# Designing a minibinder for a bacterial ferredoxin family protein

The target is a bacterial ferredoxin family protein: MRPSSIPREKIPWYPTIDPDACIGDQVCLDFCKNGVFEWDEEGNHPVAEHPYNCVVGCSACMELCPVQAITFPTRETLRQTMRTLRAEAASAGSGPPQQSLLPGS

The starting binder is: QQKKKAKKAAAAATARYRAFIDKISDKHDKLMEENGANTDPDEAVDNPGVVKSAEDPVMDEMKDFIARERRRNPRFLLLLQ

Backbone model:
Amino acid sequence: MRPSSIPREKIPWYPTIDPDACIGDQVCLDFCKNGVFEWDEEGNHPVAEHPYNCVVGCSACMELCPVQAITFPTRETLRQTMRTLRAEAASAGSGPPQQSLLPGS
Amino acid sequence: QQKKKAKKAAAAATARYRAFIDKISDKHDKLMEENGANTDPDEAVDNPGVVKSAEDPVMDEMKDFIARERRRNPRFLLLLQ
């Protein structure tokens, strides 16, 4: 029942690649059906050229990487970010709140 | 002769890896669908266990596959380059 009105580009959920750890096997590029990655042929590693194609909460490319070259934010960080974004969206018609909803993050 | 043997072993290891990745990718997609995981950001945040139920079995299989391949050849990850 909750509206998903938050623009995807406001949600910082996408993979970060360590190019020094990557072995160049192109598995993340082939696996991801959402088109998040492009291939840097000179560096022989993926680049998240389309980070907002990533499905929020999905970290399968990190899980499948045999050398653990891909990282994501923690799910706790995602949860806190979403609480902040939801609070901002709820207050849009009433003026800005003066309170932070993300203590400690 | 040794170079031809090593090249054939590397090709075989790569083929097994690619076949495994295709298999596990399909399994992941099926588990995500069966568990009701979807692209809704609110559902992903409110029900993280649904996504983990698809990802944890896949991660266990990947770990097992890598361990088996490294028993076959300790330099398995180098063969994938």

All structures, and all gains, losses and ties in binding, are computational estimates rather than measurements.

## 1. Ile24→Lys/Leu80→Asp

How does the Ile24→Lys/Leu80→Asp variant bind compared with the starting binder?

Prediction: More weakly. Binder Ile24 rests against target Leu64, while binder Leu80 only grazes the target. The variant cannot be placed reliably, so its contacts are unknown, though a charge beside that leucine is plausibly costly. The start remains the working design.

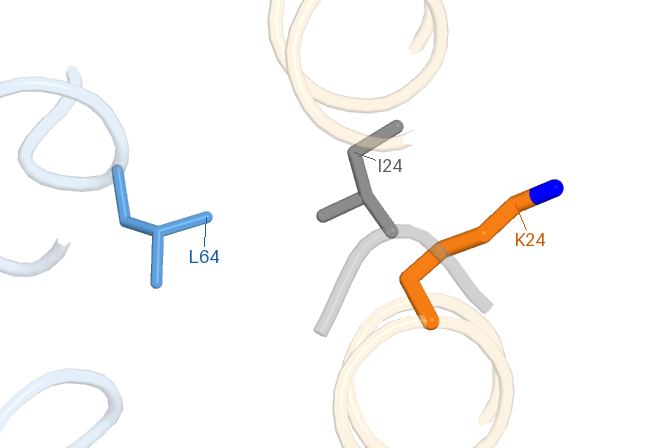
Ile24→Lys beside target Leu64, with the old side chain gray, the new one orange and the target blue. The close-ups each come from a single predicted structure, whose polar contacts are dashed; a bond that most other predictions lack is treated as absent in the text.

## 2. Met62→Tyr

What does Met62→Tyr do to complex formation?

Prediction: It favors the complex, and the edit is kept. In the binder's third helix, tyrosine preserves methionine's contact with target Leu64 and adds a hydrogen bond to its backbone. This may outweigh losses elsewhere, including binder Glu55's salt bridge to target Arg75.

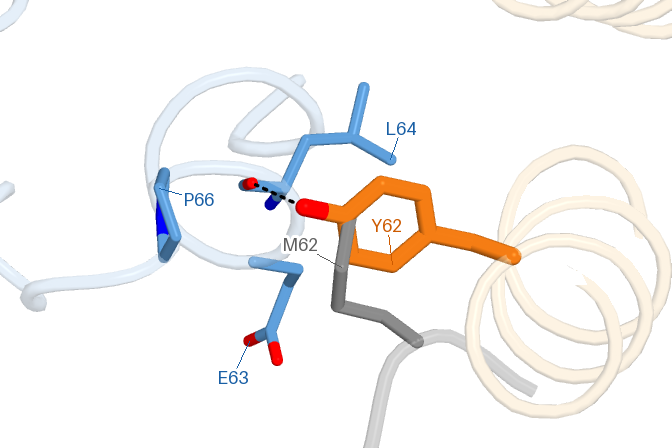
Met62→Tyr with target Glu63, Leu64 and Pro66.

## 3. Glu55→Arg

Is Glu55→Arg enhancing, neutral or detrimental for affinity?

Prediction: About neutral, so Glu55 stays. This third-helix position trades hydrogen bonds to the backbone of target Ser59 and Ala60 for contact with target Glu63, apparently an even exchange.

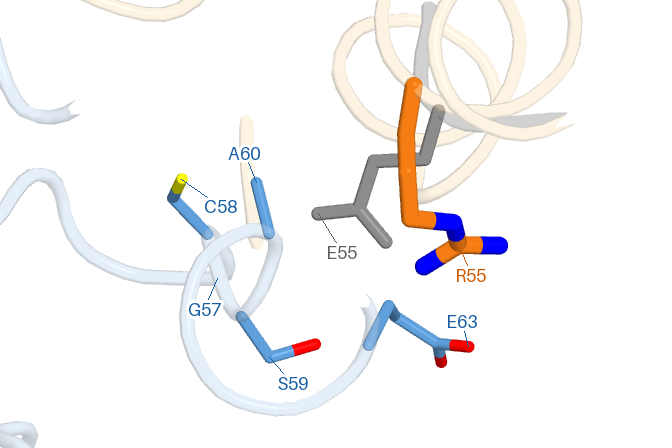
Glu55→Arg with target Ser59, Ala60 and Glu63.

## 4. Val51→Met

How does Val51→Met bind compared with the working design?

Prediction: About as tightly, and the edit is not adopted. Valine, in the binder's third helix, meets target loop residue Gly57. The longer methionine also reaches target Cys58, but binder Ser25 loses contact with target Lys33.

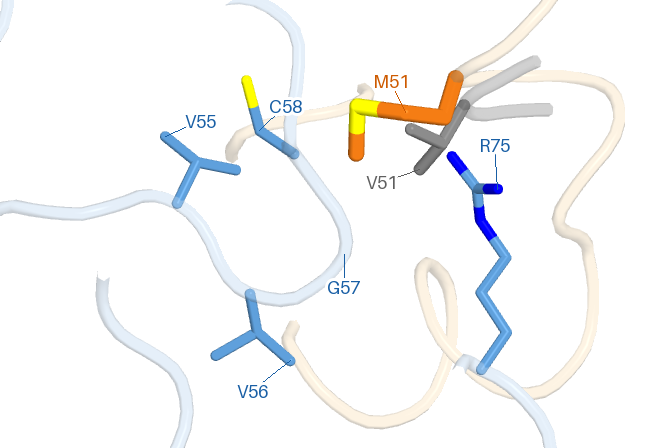
Val51→Met with target Gly57 and Cys58.

## 5. Ile21→Thr/Asn38→Thr

How does Ile21→Thr/Asn38→Thr affect complex formation?

Prediction: The complex is disfavored, and both edits are dropped. Binder Ile21, in the first helix, lies against target Asp30 and Phe31, which the smaller, more polar threonine hardly reaches. Binder loop position 38 skims target Val55 either way. Lost packing at 21 is the likelier cause, though it is not isolated.

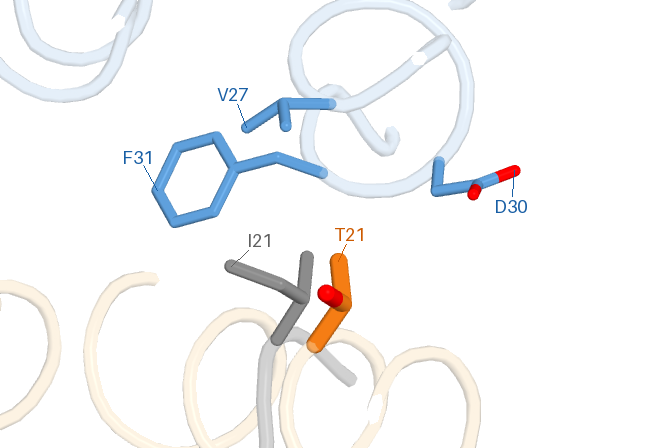
Ile21→Thr with target Val27, Asp30 and Phe31.

## 6. Tyr17→His/Asp29→Phe

Does Tyr17→His/Asp29→Phe enhance affinity, reduce it or leave it alone?

Prediction: It enhances affinity, and both first-helix edits are kept. Histidine gives up most of tyrosine's contact with target Val27. Where aspartate only brushes target Lys33, phenylalanine spreads across target Phe31, Cys32 and Lys33. The ring plausibly buries more surface, but the gain belongs to the pair.

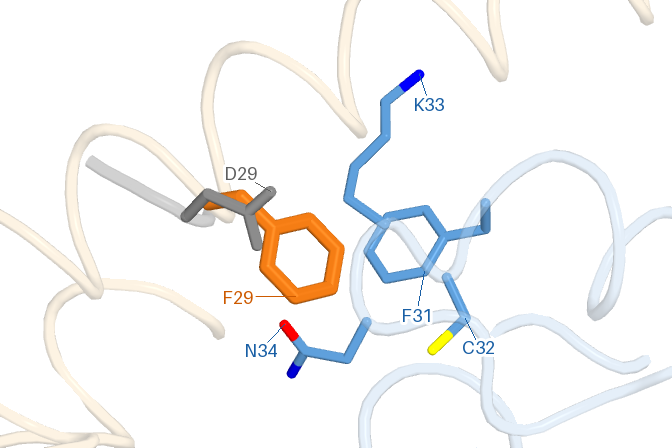
Asp29→Phe with target Phe31, Cys32 and Lys33.

## 7. Phe29→Asp/Asp42→Val

How tightly does Phe29→Asp/Asp42→Val bind relative to the working design?

Prediction: Less tightly, so neither edit stays. Aspartate at binder position 29 retains target Lys33 but loses target Phe31 and Cys32. Valine, in the second helix, removes a salt bridge to target Arg86. Either loss could matter.

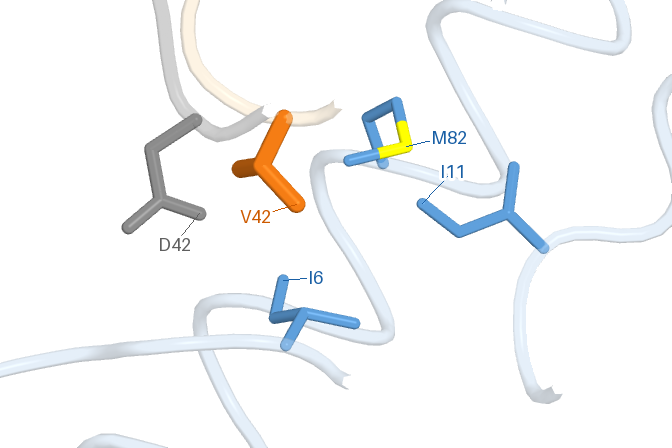
Asp42→Val near target Ile6 and Met82, with the old binder laid onto the new pose.

## 8. Ser25→Gly/Val51→Met

What happens to complex formation with Ser25→Gly/Val51→Met?

Prediction: It is favored, and both edits carry forward. Glycine, in the first helix, gives up serine's hydrogen bond to the backbone of target Phe31. Methionine meets target Gly57 and Cys58, as valine now does, and binder Arg18 gains a hydrogen bond to target Gln26. Methionine's earlier neutrality suggests a role for glycine or the combination, but the contacts offer no clear explanation.

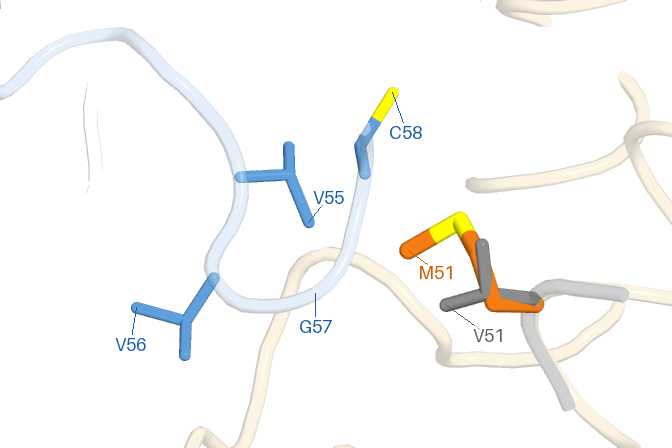
Val51→Met with the target loop from Val55 to Cys58.

## 9. Val45→Gln

How would you classify the effect of Val45→Gln on affinity?

Prediction: Strongly detrimental, and it is discarded. Binder Val45, in the second helix, nestles against target Leu78, Arg79 and Met82. Glutamine loses these contacts and the binder shifts, suggesting that this largely greasy patch accommodates a longer, polar side chain poorly.

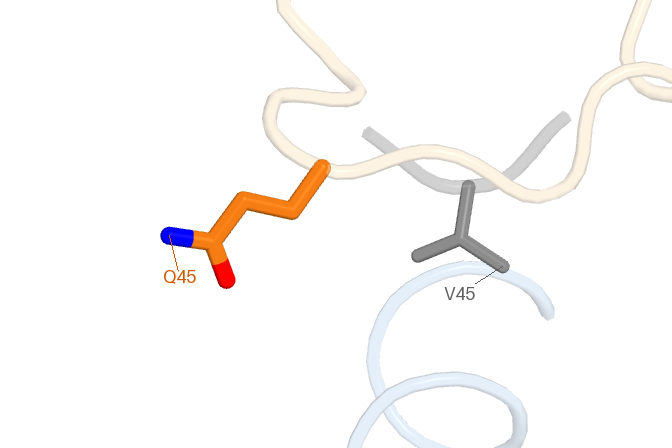
Val45→Gln, with the old binder laid onto the new pose and no target residue close enough to draw.

## 10. Met51→Ala

How does binding with Met51→Ala compare with the working design?

Prediction: It is far weaker, so Met51 stays. Alanine lets go of target Gly57 and Cys58 and merely grazes target Arg75. Valine and methionine both reach that loop, so a lone methyl group is probably too short.

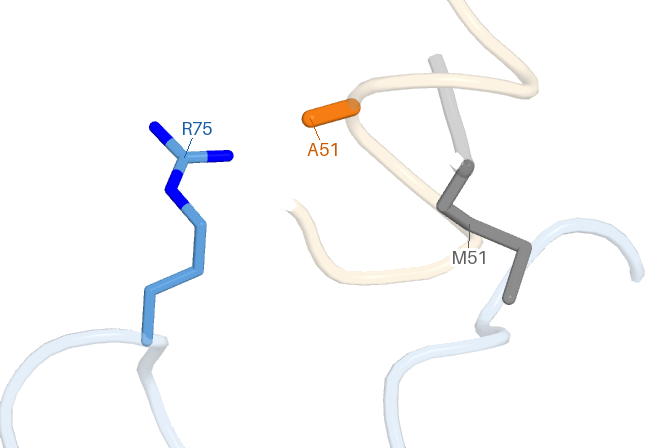
Met51→Ala near target Arg75, with the old binder laid onto the new pose.

## 11. Asp22→Ser/Glu55→Arg

What does Asp22→Ser/Glu55→Arg mean for complex formation?

Prediction: Little change, and the working design stands. In the first helix, serine replaces a salt bridge to target Lys33 with a hydrogen bond. Arginine turns a like-charge encounter with target Glu63 into a salt bridge. The effects may cancel, or both may be small.

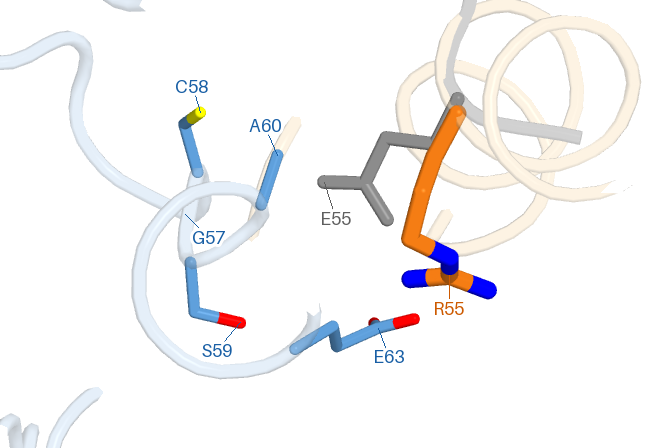
Glu55→Arg with target Ala60 and Glu63.

## 12. His17→Tyr/Pro41→Arg

Is His17→Tyr/Pro41→Arg enhancing, neutral or detrimental?

Prediction: Detrimental to affinity, so both are dropped. Tyrosine regains target Val27. In the second helix, arginine keeps proline's contact with target Val56 but exchanges target Ile11 for Arg8 and a hydrogen bond to the Ile6 backbone. Proline's compact, rigid ring may suit this spot better, although the edits are not separated.

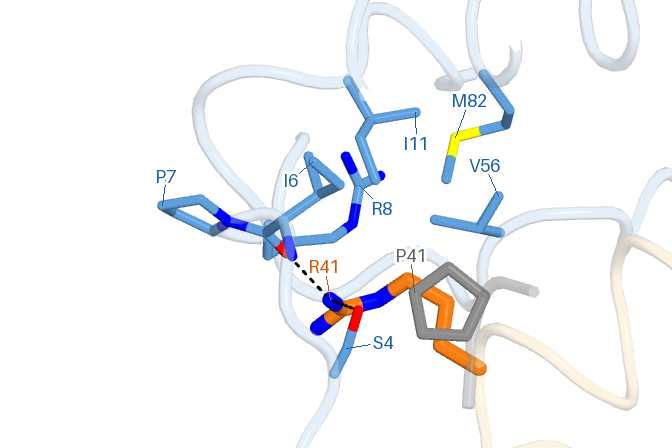
Pro41→Arg with target Ile6, Arg8, Ile11 and Val56.

## 13. Phe29→Tyr/Asp42→Gln

How well does Phe29→Tyr/Asp42→Gln bind next to the working design?

Prediction: Much more weakly, and it is set aside. Tyrosine swaps target Asn34 for Phe31 and hydrogen-bonds to the backbone of target Lys33. Glutamine bonds to the backbone of target Ile6 and Arg8 but forfeits the salt bridge to target Arg86, and the binder moves. The missing charge is one plausible cause.

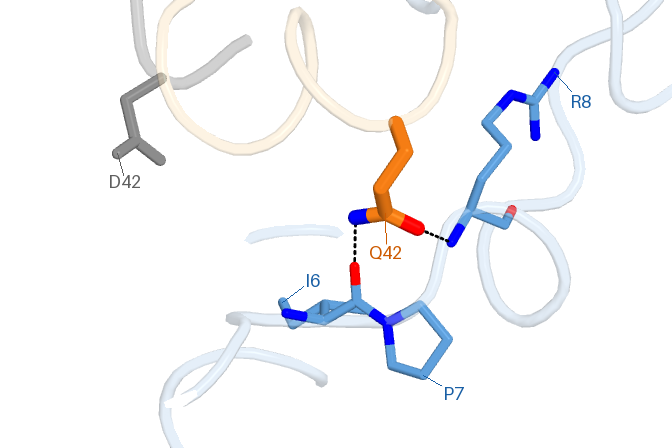
Asp42→Gln near target Ile6 and Arg8, with the old binder laid onto the new pose.

## 14. Met51→Tyr/Met59→His

How does complex formation respond to Met51→Tyr/Met59→His?

Prediction: It is strongly disfavored, so both third-helix methionines stay. Tyrosine still meets target Gly57 and Cys58. Histidine hydrogen-bonds to target Glu63 but loses methionine's contacts with target Ala60 and Leu64. Either that lost nonpolar contact or tyrosine's bulk could be responsible.

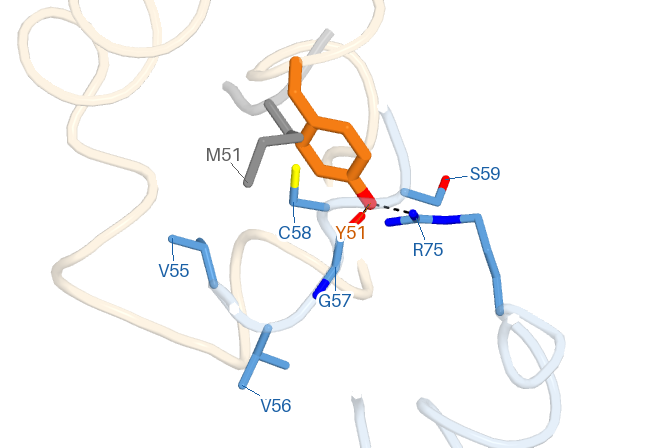
Met51→Tyr with target Gly57 and Cys58.

## 15. Met32→Leu/Pro48→Val

Does Met32→Leu/Pro48→Val raise, lower or preserve affinity?

Prediction: It lowers affinity, and neither edit is kept. Leucine, in the first helix, touches target Val55 as methionine does. Valine, in the third, engages target Arg75 more than proline does. These contacts do not explain the decline.

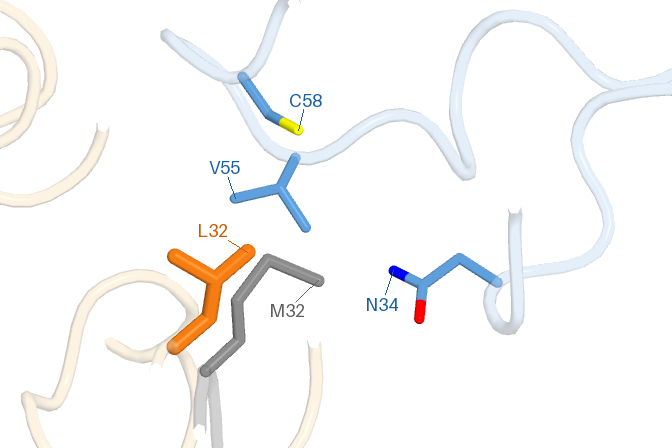
Met32→Leu with target Asn34, Val55 and Cys58.

## 16. Phe29→Tyr/Glu55→Asp

How does Phe29→Tyr/Glu55→Asp bind compared with the working design?

Prediction: Far more weakly, so it is dropped. Tyrosine covers target Phe31, Cys32 and Lys33 but leaves Asn34. The shorter aspartate loses target Ala60 and finds no steady partner, while binder Met51 slips off target Gly57 and Cys58. Both Tyr29 variants fare badly, but neither isolates the added hydroxyl.

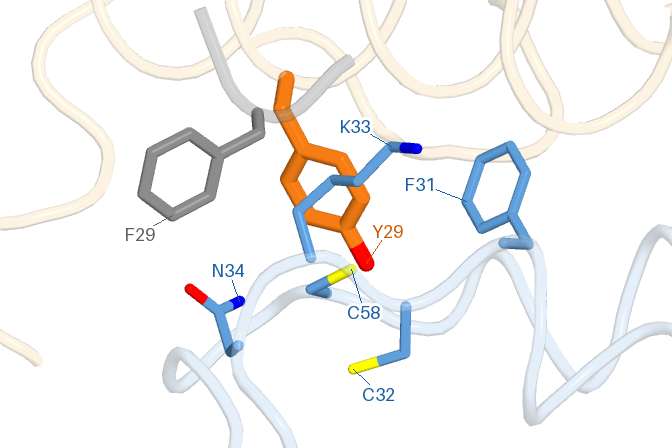
Phe29→Tyr with target Phe31 through Asn34.

## 17. Ile24→Val

What is the effect of Ile24→Val on complex formation?

Prediction: The complex is disfavored, and Ile24 stays in the first helix. Both side chains touch target Phe31, but valine is a carbon smaller and may cover the ring less fully. Binder Gln81 also loses target Ile23.

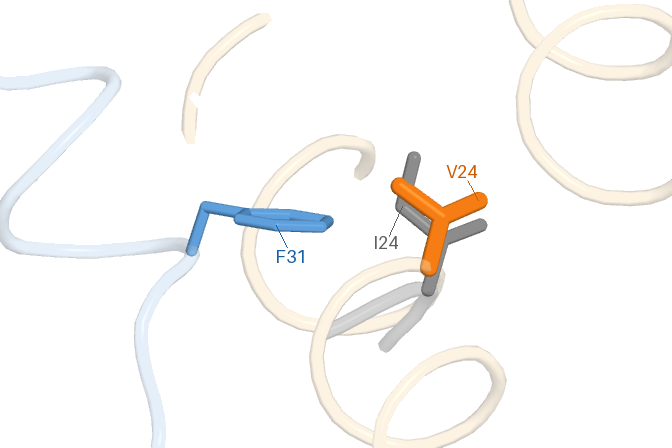
Ile24→Val with target Phe31.

## 18. Asp42→Glu/Val45→Ala

Is Asp42→Glu/Val45→Ala enhancing, neutral or detrimental for affinity?

Prediction: Enhancing, and both edits are kept. Glutamate preserves the salt bridge to target Arg86, lies against target Met82 and hydrogen-bonds to the backbone of target Ile6. Alanine retains target Leu78 and Met82 while releasing Arg79. A longer acid and a smaller nonpolar neighbor may fit well together.

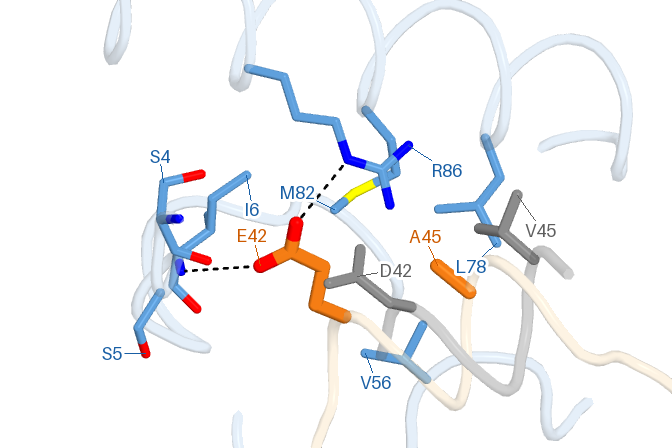
Asp42→Glu/Val45→Ala with target Ile6, Leu78, Met82 and Arg86.

## What the predictions favor

The best design, predicted to bind far better than the start, carries Tyr17→His/Ser25→Gly/Asp29→Phe/Asp42→Glu/Val45→Ala/Val51→Met/Met62→Tyr: QQKKKAKKAAAAATARHRAFIDKIGDKHFKLMEENGANTDPEEAADNPGVMKSAEDPVMDEYKDFIARERRRNPRFLLLLQ

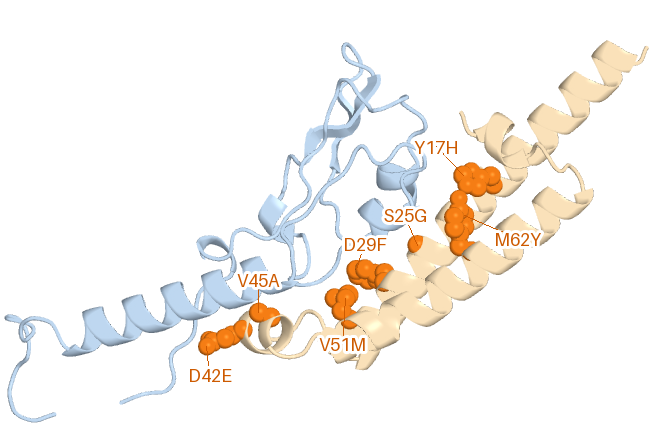
The final complex, with the target pale blue, the binder pale orange and the changed side chains as orange spheres.

In the binder's first helix, the predictions favor isoleucines at 21 and 24 against target Phe31, and phenylalanine at 29 against target Lys33 and Asn34. Binder His17 and Gly25 arrive only in paired edits, so their own value is uncertain.

In the second helix, they favor proline at 41, an acid at 42 facing target Arg86, and a small nonpolar residue at 45 against target Leu78 and Met82. In the third, they favor methionine at 51 reaching target Gly57 and Cys58, with methionine at 59 and tyrosine at 62 around target Leu64. Binder position 55 accepts glutamate or arginine.

The clearest things to avoid in the binder are glutamine at 45 and trimming to alanine at 51 or valine at 24. Both variants that remove the charge at 42 also lose predicted affinity, and a new hydrogen bond often fails to make up for lost nonpolar contact or a lost salt bridge.